Scientist: The target is a YbjN domain-containing protein from Alphaproteobacteria: MSDMTIASLTLDELRELVQQAGYRVETATDPVAAVPYLRSATSGLSFDIRPGSRLAGEGEARFVDIALVCVLQIGGEAPAELINGWNVARRFARLQSGGAFVALCMDVSAVGGVTRAHLRAQIEVWDRLVQDLVVYLREGLRAPAAAPAPR

The starting design is a 76-residue minibinder: GKIYNFTVKGKEDDENLYTADLYDEEDKLVGEVFAAFDDDDNPVFVQVVLLGPYTVEILSVKKLEDDIILVKVFVQ

The two are predicted to dock like this:
């Protein structure tokens, strides 16, 4: 029975899962909410792994879902067409904007029970989407070559 | 809040991508930067992450030379 189901995780269990997938992991604390979350990186680009919905009860917190979040600052508000273009063409992770920031977000649920292999595969999907985002933003935010001055 | 300026020598796997560690004036590691530029050396996007419970707003990023960038941030 090597594929036991996981219906919830503690923060330490989540850290171990991410570390075993080959990522460095640091614990951070949200300065406003004063709750811990995890920070990792792929190819030098940092992302957050945030525990989500908490099971009721006393003792160590257990969570039934997580959010993966990568936040980048751009030179100004993202064009709506850029944001929509990502969301139309790609699955699993949504691109959002606010002010001069864009965020790639992916939610992963364990509700109903999932395998450890499933959770690892979700992290691998995330990694590819983060790398795709770098390419997407470089192409979609590239300044036009030799554009005429506005009149 | 406080403004910090970092002049960093970056490493590129791609000619317009920069990743580097950030050090304070006492040469202590304080964070990381990831920055992407276009072919005219304009910044396209940037991420700065500082060690500790800080909020960071990037005020400017400039390429000074082929391997050196200037990063100016507001920290709370």
């Amino acid at each position: 029975m090597s594929d036991m189901t996981i219906a919830s995780l503690t923060l330490d269990e989540l850290r171990e899962l991410v570390q075993q997938a080959g990522y460095r992991v640091e614990t951070a604390t949200d300065p406003v909410a004063a709750v811990p979350y995890l920070r990792s990186a792929t190819s030098g680009l940092s992302f957050d792994i945030r525990p989500g919905s908490r099971l009721a009860g006393e003792g160590e917190a257990r969570f039934v879902d997580i959010a993966l979040v990568c936040v980048l600052q751009i030179g100004g508000e993202a064009p709506a067409e850029l944001i929509n273009g990502w969301n139309v063409a790609r699955r699993f992770a949504r691109l959002q904007s606010g002010g001069a920031f864009v965020a790639l977000c992916m939610d992963v649920s364990a509700v109903g029970g999932v395998t450890r292999a499933h959770l690892r595969a979700q992290i691998e999907v995330w990694d590819r989407l983060v790398q795709d985002l770098v390419v997407y933003l470089r192409e979609g935010l590239r300044a036009p070559a030799a554009a005429p001055a506005p009149r | 809040g406080k403004i910090y300026n970092f002049t960093v020598k970056g490493k590129e796997d791609d000619e317009n991508l920069y990743t580097a560690d950030l050090y304070d004036e006492e040469d202590k590691l304080v964070g990381e930067v990831f920055a992407a530029f276009d072919d005219d050396d304009n910044p396209v996007f940037v991420q700065v992450v500082l060690l500790g419970p800080y909020t960071v707003e990037i005020l400017s990023v400039k390429k000074l030379e082929d391997d050196i960038i200037l990063v100016k941030v507001f920290v709370q």

Where do they meet?

Colleague: Binder strand 5 runs alongside target Val71 to Gln73, near a target helix bearing Val134, Leu137, Arg138 and Leu141. Target Arg39 and Gly44 to Ser46 extend the site. All structures and binding effects here are computed, not measured.

Scientist: Binder Leu50, in strand 5, grazes target Arg39. Does p.Leu50Met improve, impair or maintain binding?

Colleague: It likely improves it greatly, so this candidate becomes the reference, the design we build on and compare against. Methionine also just grazes Arg39, while binder Phe45 gains contact with target Arg138. The contacts don't explain so large a gain.

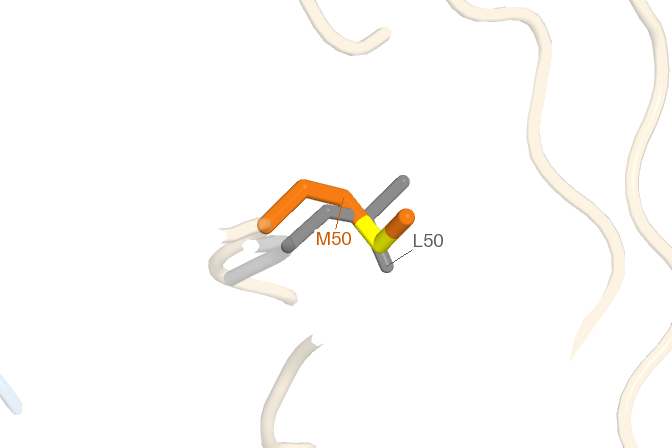
Binder p.Leu50Met, old side chain gray and new orange, with no target residue (otherwise blue) close enough to draw. Only one of the repeated predictions is pictured each time, with dashes for its possible hydrogen bonds; the text counts only contacts that most of the models share.

Scientist: Binder loop residue Asn16 brushes target Arg138. Is p.Asn16Tyr bad news for binding?

Colleague: Yes, the prediction is worse. Tyrosine rests against Arg138, which loses its salt bridge to binder Asp14. The bulky ring may disturb this loop's fit.

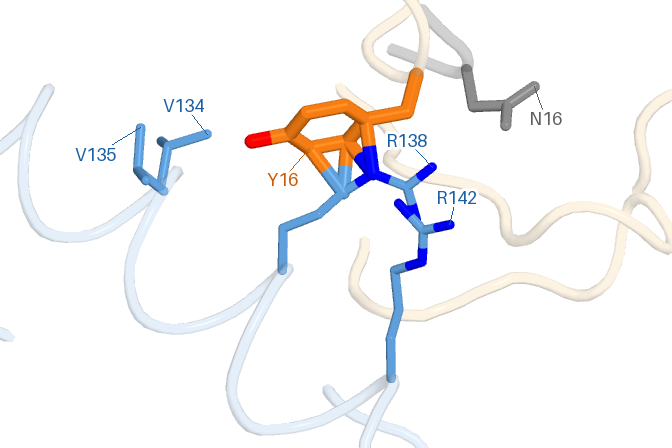
Binder p.Asn16Tyr beside target Val134, Arg138 and Arg142.

Scientist: Binder Phe34, in strand 4, touches target Gly44, Leu45 and Val134. Would p.Phe34Ile hurt?

Colleague: Yes, it's predicted to hurt badly. Isoleucine keeps only Leu45, and binder Asp14, Leu17 and Thr19 lose contacts too. Branching close to the backbone may shift how this sheet sits.

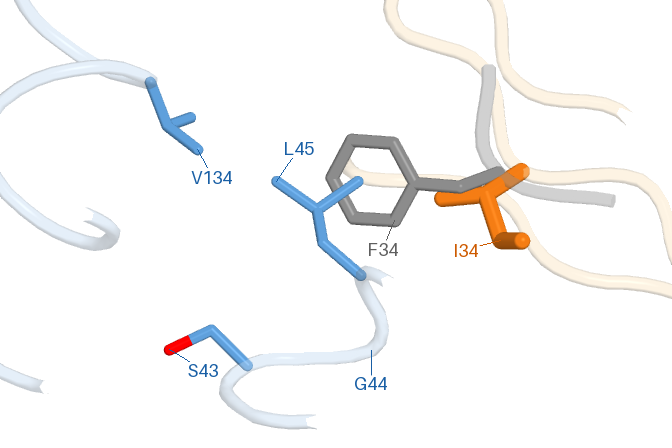
Binder p.Phe34Ile beside target Gly44, Leu45 and Val134.

Scientist: In strand 5, binder Val46 shares a backbone hydrogen bond with target Gln73, and binder Val49 touches target Arg39. Does p.Val46Ser + p.Val49Asp make a better binder?

Colleague: No, a worse one, as modelled. Serine keeps the backbone bond. Aspartate forms a salt bridge with Arg39 and a hydrogen bond with target Ser46, but nearby target Glu26 may repel it.

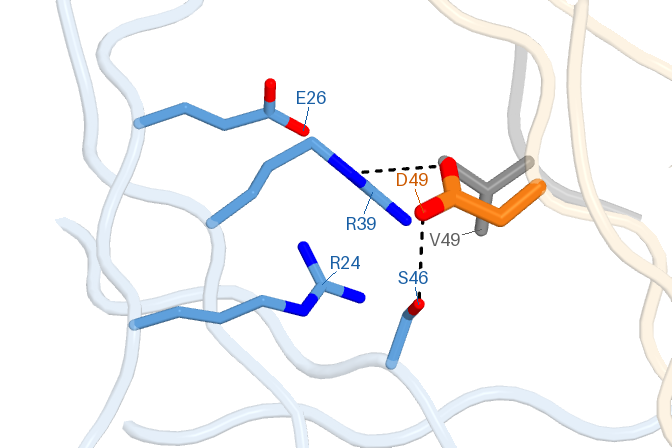
Binder p.Val49Asp among target Glu26, Arg39 and Ser46.

Scientist: At that same backbone contact with target Gln73, does p.Val46Glu sacrifice binding strength?

Colleague: No, predicted strength is about the same, and the reference stays. Glutamate keeps the backbone bond and adds a hydrogen bond to Gln73, perhaps merely replacing one with water.

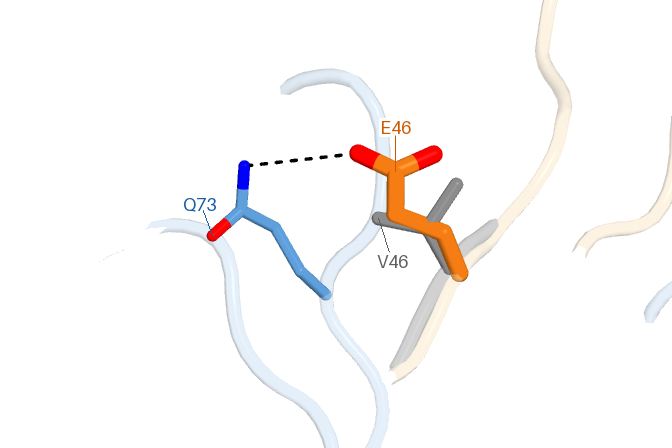
Binder p.Val46Glu beside target Gln73.

Scientist: Estimate the effect of p.Val46Ile, again opposite target Gln73.

Colleague: It likely impairs binding severely. The backbone bond persists, and the contacts don't explain why one extra carbon costs so much.

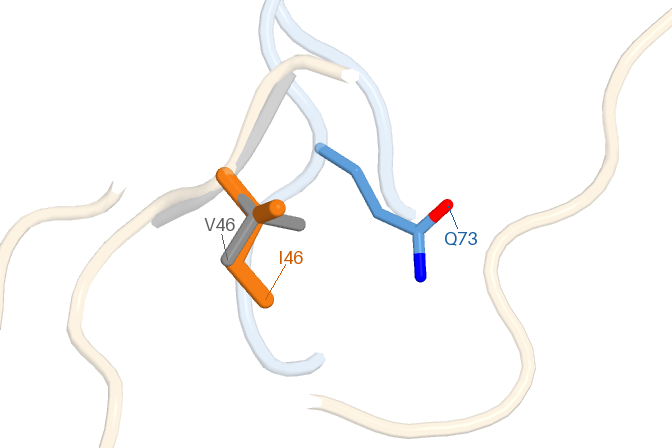
Binder p.Val46Ile beside target Gln73.

Scientist: Binder Phe34 meets target Gly44, Leu45 and Val134, while binder Val44, in strand 5, meets target Leu141. Is p.Phe34Asn + p.Val44Leu bad news?

Colleague: No, it's predicted to be good news, and this becomes the reference. Asparagine keeps Gly44 and Leu45, leucine reaches target Arg138 as well as Leu141, and binder Asp13 hydrogen-bonds to Gly44's backbone. Leucine's reach may help, but neither substitution is isolated.

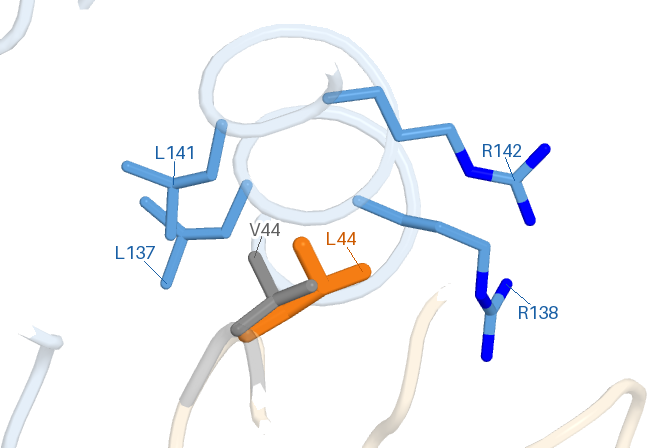
Binder p.Val44Leu beside target Leu137, Arg138 and Leu141.

Scientist: Binder Val46 and Val49 still meet target Gln73 and Arg39. Would p.Val46Ser + p.Val49Asp hurt this reference?

Colleague: Yes, it's expected to hurt greatly. The backbone bond survives and aspartate pairs with Arg39, but binder Asp13 and Thr19 leave target Gly44, suggesting a wider shift.

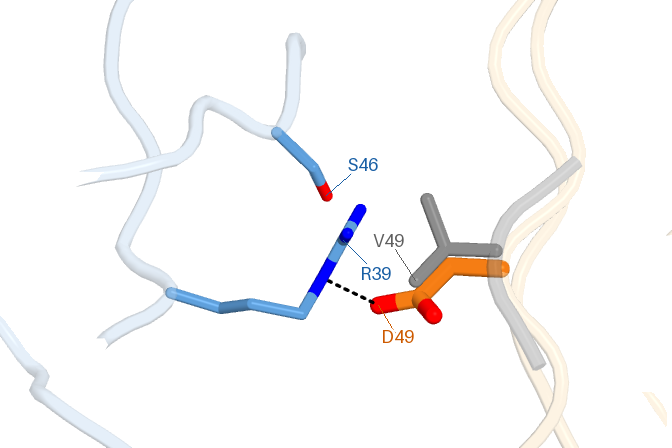
Binder p.Val49Asp beside target Arg39 and Ser46.

Scientist: Binder Leu17, in strand 3, touches target Gly44. Binder Gln47, in strand 5, hydrogen-bonds to the target backbone at Ser46 and Val71 and touches Leu72. Does p.Leu17Lys + p.Gln47Asn make a better binder?

Colleague: No, a far worse one is predicted, with no reliable bound arrangement. Asparagine may be too short to bridge those backbones, or lysine's charge may be unwelcome.

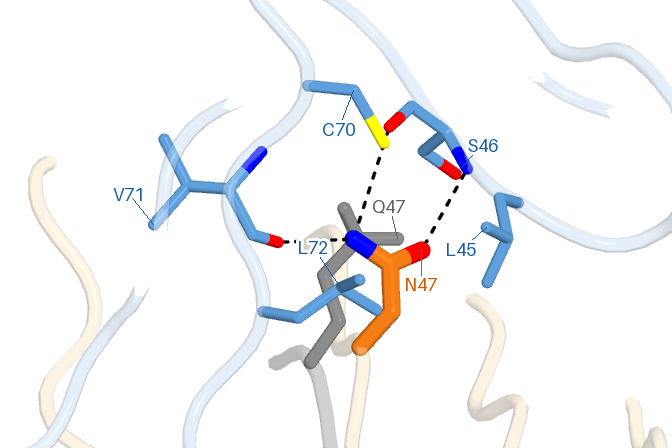
Binder p.Gln47Asn near target Ser46, Val71 and Leu72.

Scientist: Binder Phe45, in strand 5, nestles among target Leu72, Val134, Leu137 and Leu141, while binder Met50 skims target Arg39. Does p.Phe45Leu + p.Met50Gln sacrifice strength?

Colleague: Yes, predicted strength falls sharply, and the binder's placement becomes uncertain. Leucine may underfill that hydrophobic patch, though losing methionine could also matter.

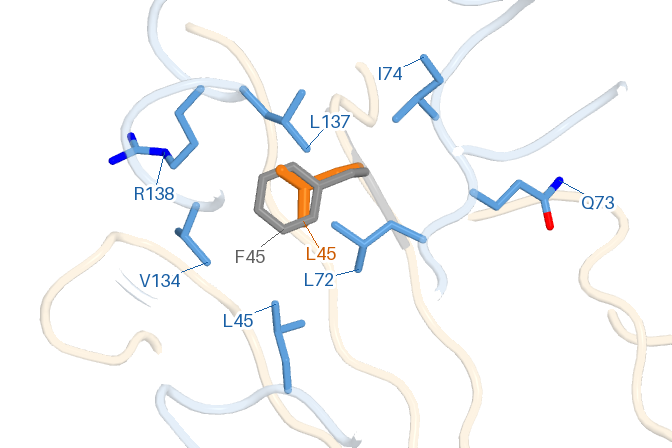
Binder p.Phe45Leu near target Leu72, Val134 and Leu137.

Scientist: Binder Asp13, in strand 2, bonds to the target backbone at Gly44, as binder Gln47 does at Ser46 and Val71. What's your estimate for p.Asp13Thr + p.Gln47Ile?

Colleague: It likely impairs binding greatly, and no dependable complex emerges. Isoleucine's side chain cannot make glutamine's hydrogen bonds, a plausible cause, though threonine may contribute.

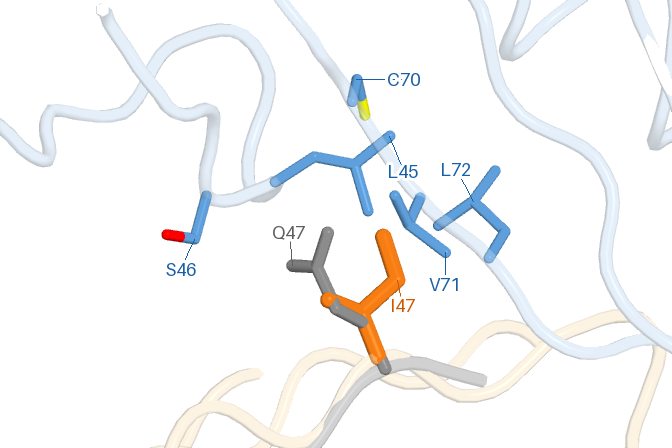
Binder p.Gln47Ile, laid onto the reference's pose, near target Ser46 and Val71.

Scientist: Binder Val46 pairs with target Gln73, and binder loop residue Pro53 lies against target Thr29 and Pro31. Is p.Val46His + p.Pro53Trp bad news?

Colleague: Yes, very bad, by prediction. Histidine keeps the backbone bond and leans on Gln73, but tryptophan finds no lasting partner. Losing proline's compact fit may contribute.

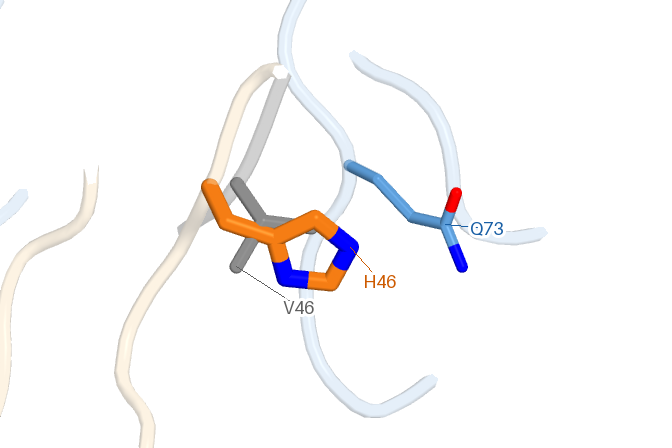
Binder p.Val46His beside target Gln73.

Scientist: Binder Asp14, in strand 2, and Glu32, in strand 4, form salt bridges with target Arg138 and Arg24 respectively. Would p.Asp14Phe + p.Glu32Pro hurt?

Colleague: Yes, it's predicted to hurt severely. Both bridges vanish, although phenylalanine reaches target Ser43, Gln131, Val134 and Val135. Proline hardly meets target Ser46 and, lacking a backbone NH, may disrupt its strand.

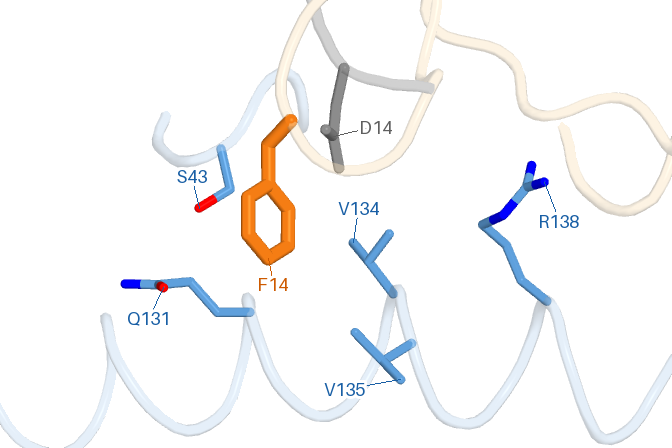
Binder p.Asp14Phe among target Ser43, Gln131, Val134 and Arg138.

Scientist: Binder Asp14 pairs with target Arg138, which also bonds to the backbone of binder loop residue Glu15. Does p.Asp14Glu + p.Glu15Gln make a better binder?

Colleague: No, it's modelled as much the same, so the reference stays. The salt bridge goes, glutamine touches target Val134, and binder Asn16's backbone bonds to Arg138. That bridge seems replaceable.

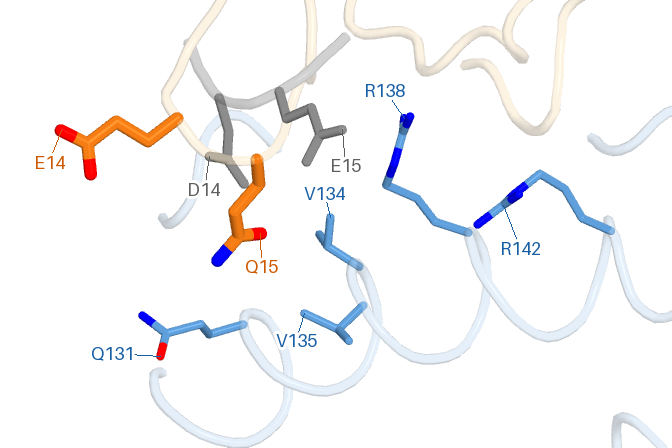
Binder p.Asp14Glu + p.Glu15Gln near target Val134 and Arg138.

Scientist: Binder Thr55, in strand 6, grazes target Pro31. Does p.Thr55Leu sacrifice strength?

Colleague: No, computed strength is preserved, and the reference is unchanged. Leucine settles against Pro31, a contact perhaps too peripheral to matter.

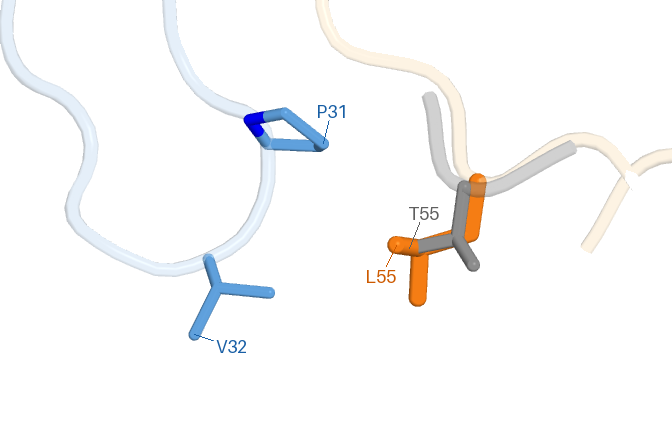
Binder p.Thr55Leu beside target Pro31 and Val32.

Scientist: Binder Val49 rests against target Arg39. Does p.Val49Asp alone improve, impair or maintain binding?

Colleague: It likely impairs it. Aspartate gains a salt bridge with Arg39, which may not repay stripping water from the charges. The larger loss on this reference with p.Val46Ser included suggests serine adds its own cost.

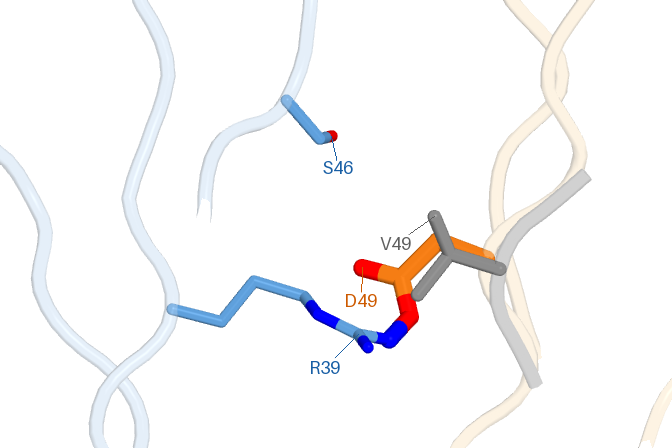
Binder p.Val49Asp near target Arg39 and Ser46.

Scientist: Binder Glu32 pairs with target Arg24, and binder Gln47 bridges target Ser46 and Val71. Is p.Glu32Thr + p.Gln47Ala bad news?

Colleague: Yes, the prediction is far worse, with no trustworthy placement. Threonine lacks the charge and alanine the amide, so either loss could matter.

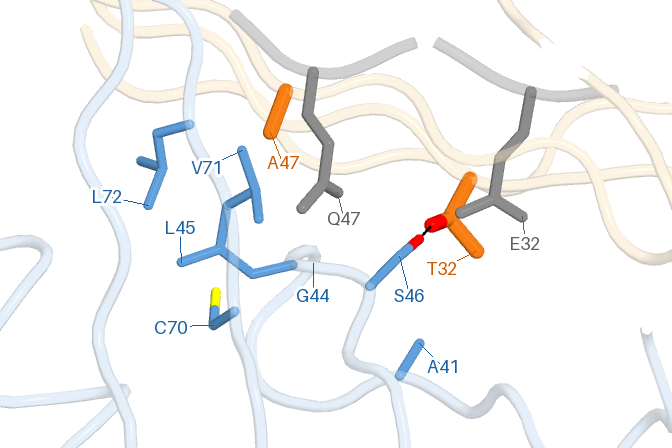
Binder p.Glu32Thr + p.Gln47Ala near target Ser46, Val71 and Leu72.

Scientist: Binder Thr19, in strand 3, touches target Gly44. Would p.Thr19Tyr hurt?

Colleague: Yes, it's expected to hurt. Tyrosine holds no stable contact, and binder Asp13 sits less closely against Gly44. The ring may be too large here.

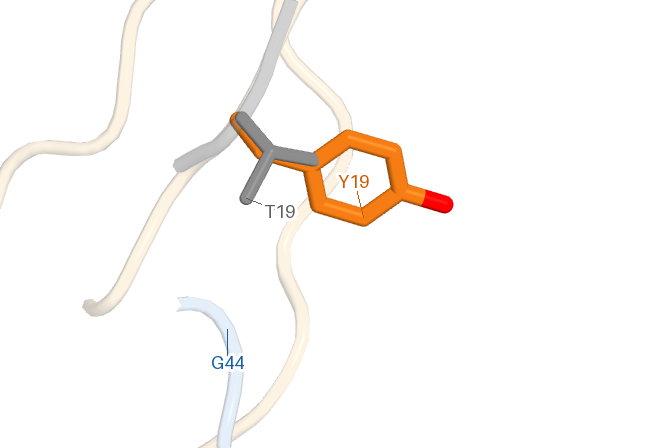
Binder p.Thr19Tyr beside target Gly44.

Scientist: Binder Ala36, in strand 4, has no consistent target contact. Does p.Ala36Leu make a better binder?

Colleague: Yes, it's predicted to, and it becomes the reference. Leucine and binder Glu15 now lie against target Arg138, while binder Leu44 leaves it and binder Asp13 leaves target Gly44. The longer side chain probably fills space beside arginine's hydrocarbon stem.

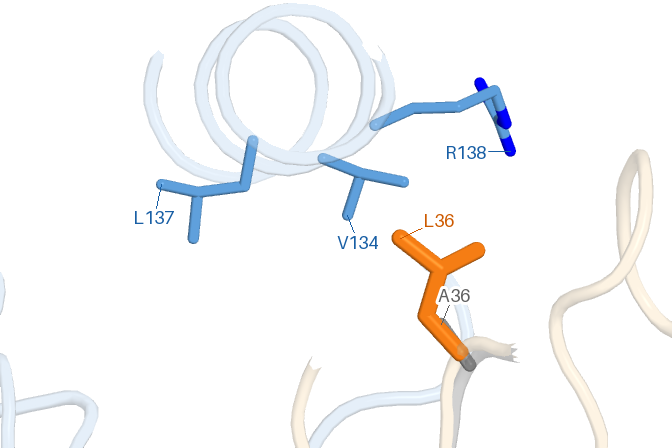
Binder p.Ala36Leu beside target Val134, Leu137 and Arg138.

Scientist: Which candidate ranks best overall?

Colleague: The one carrying p.Phe34Asn + p.Ala36Leu + p.Val44Leu + p.Leu50Met, predicted to be far better than the start, with a confidently modelled interface: GKIYNFTVKGKEDDENLYTADLYDEEDKLVGEVNALFDDDDNPLFVQVVMLGPYTVEILSVKKLEDDIILVKVFVQ

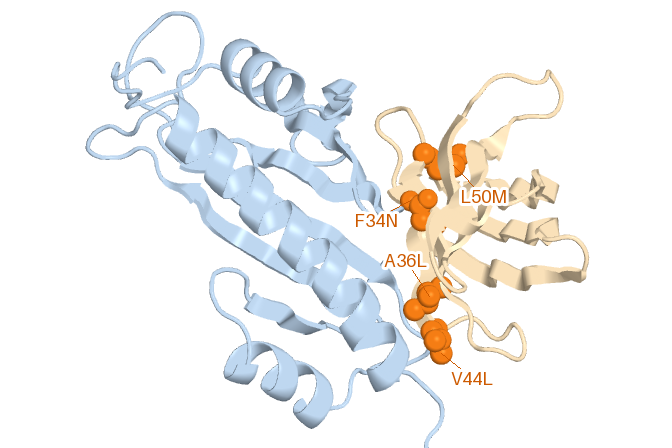
The final complex, target pale blue and binder pale orange, with side chains that differ from the start as orange spheres.

Scientist: What does this target want from a binder?

Colleague: The predictions favor an interface built on binder strand 5: aromatic Phe45 against target Leu45, Leu72, Leu137 and Leu141, position 46 paired by its backbone with target Gln73, and Gln47's amide bridging target Ser46 and Val71. Every candidate replacing binder Phe45 or Gln47 loses reliable placement, though each carries a second substitution.

Around that core, they favor methionine at binder position 50, leucine at 36 against target Arg138, and leucine at 44 against target Leu141 together with asparagine at 34. Compact Thr19 and Val49 suit their places on the binder, and position 46 accepts valine or glutamate.

They disfavor tyrosine at binder positions 16 and 19, isoleucine at 34 and 46, and aspartate at 49, even though it adds a salt bridge.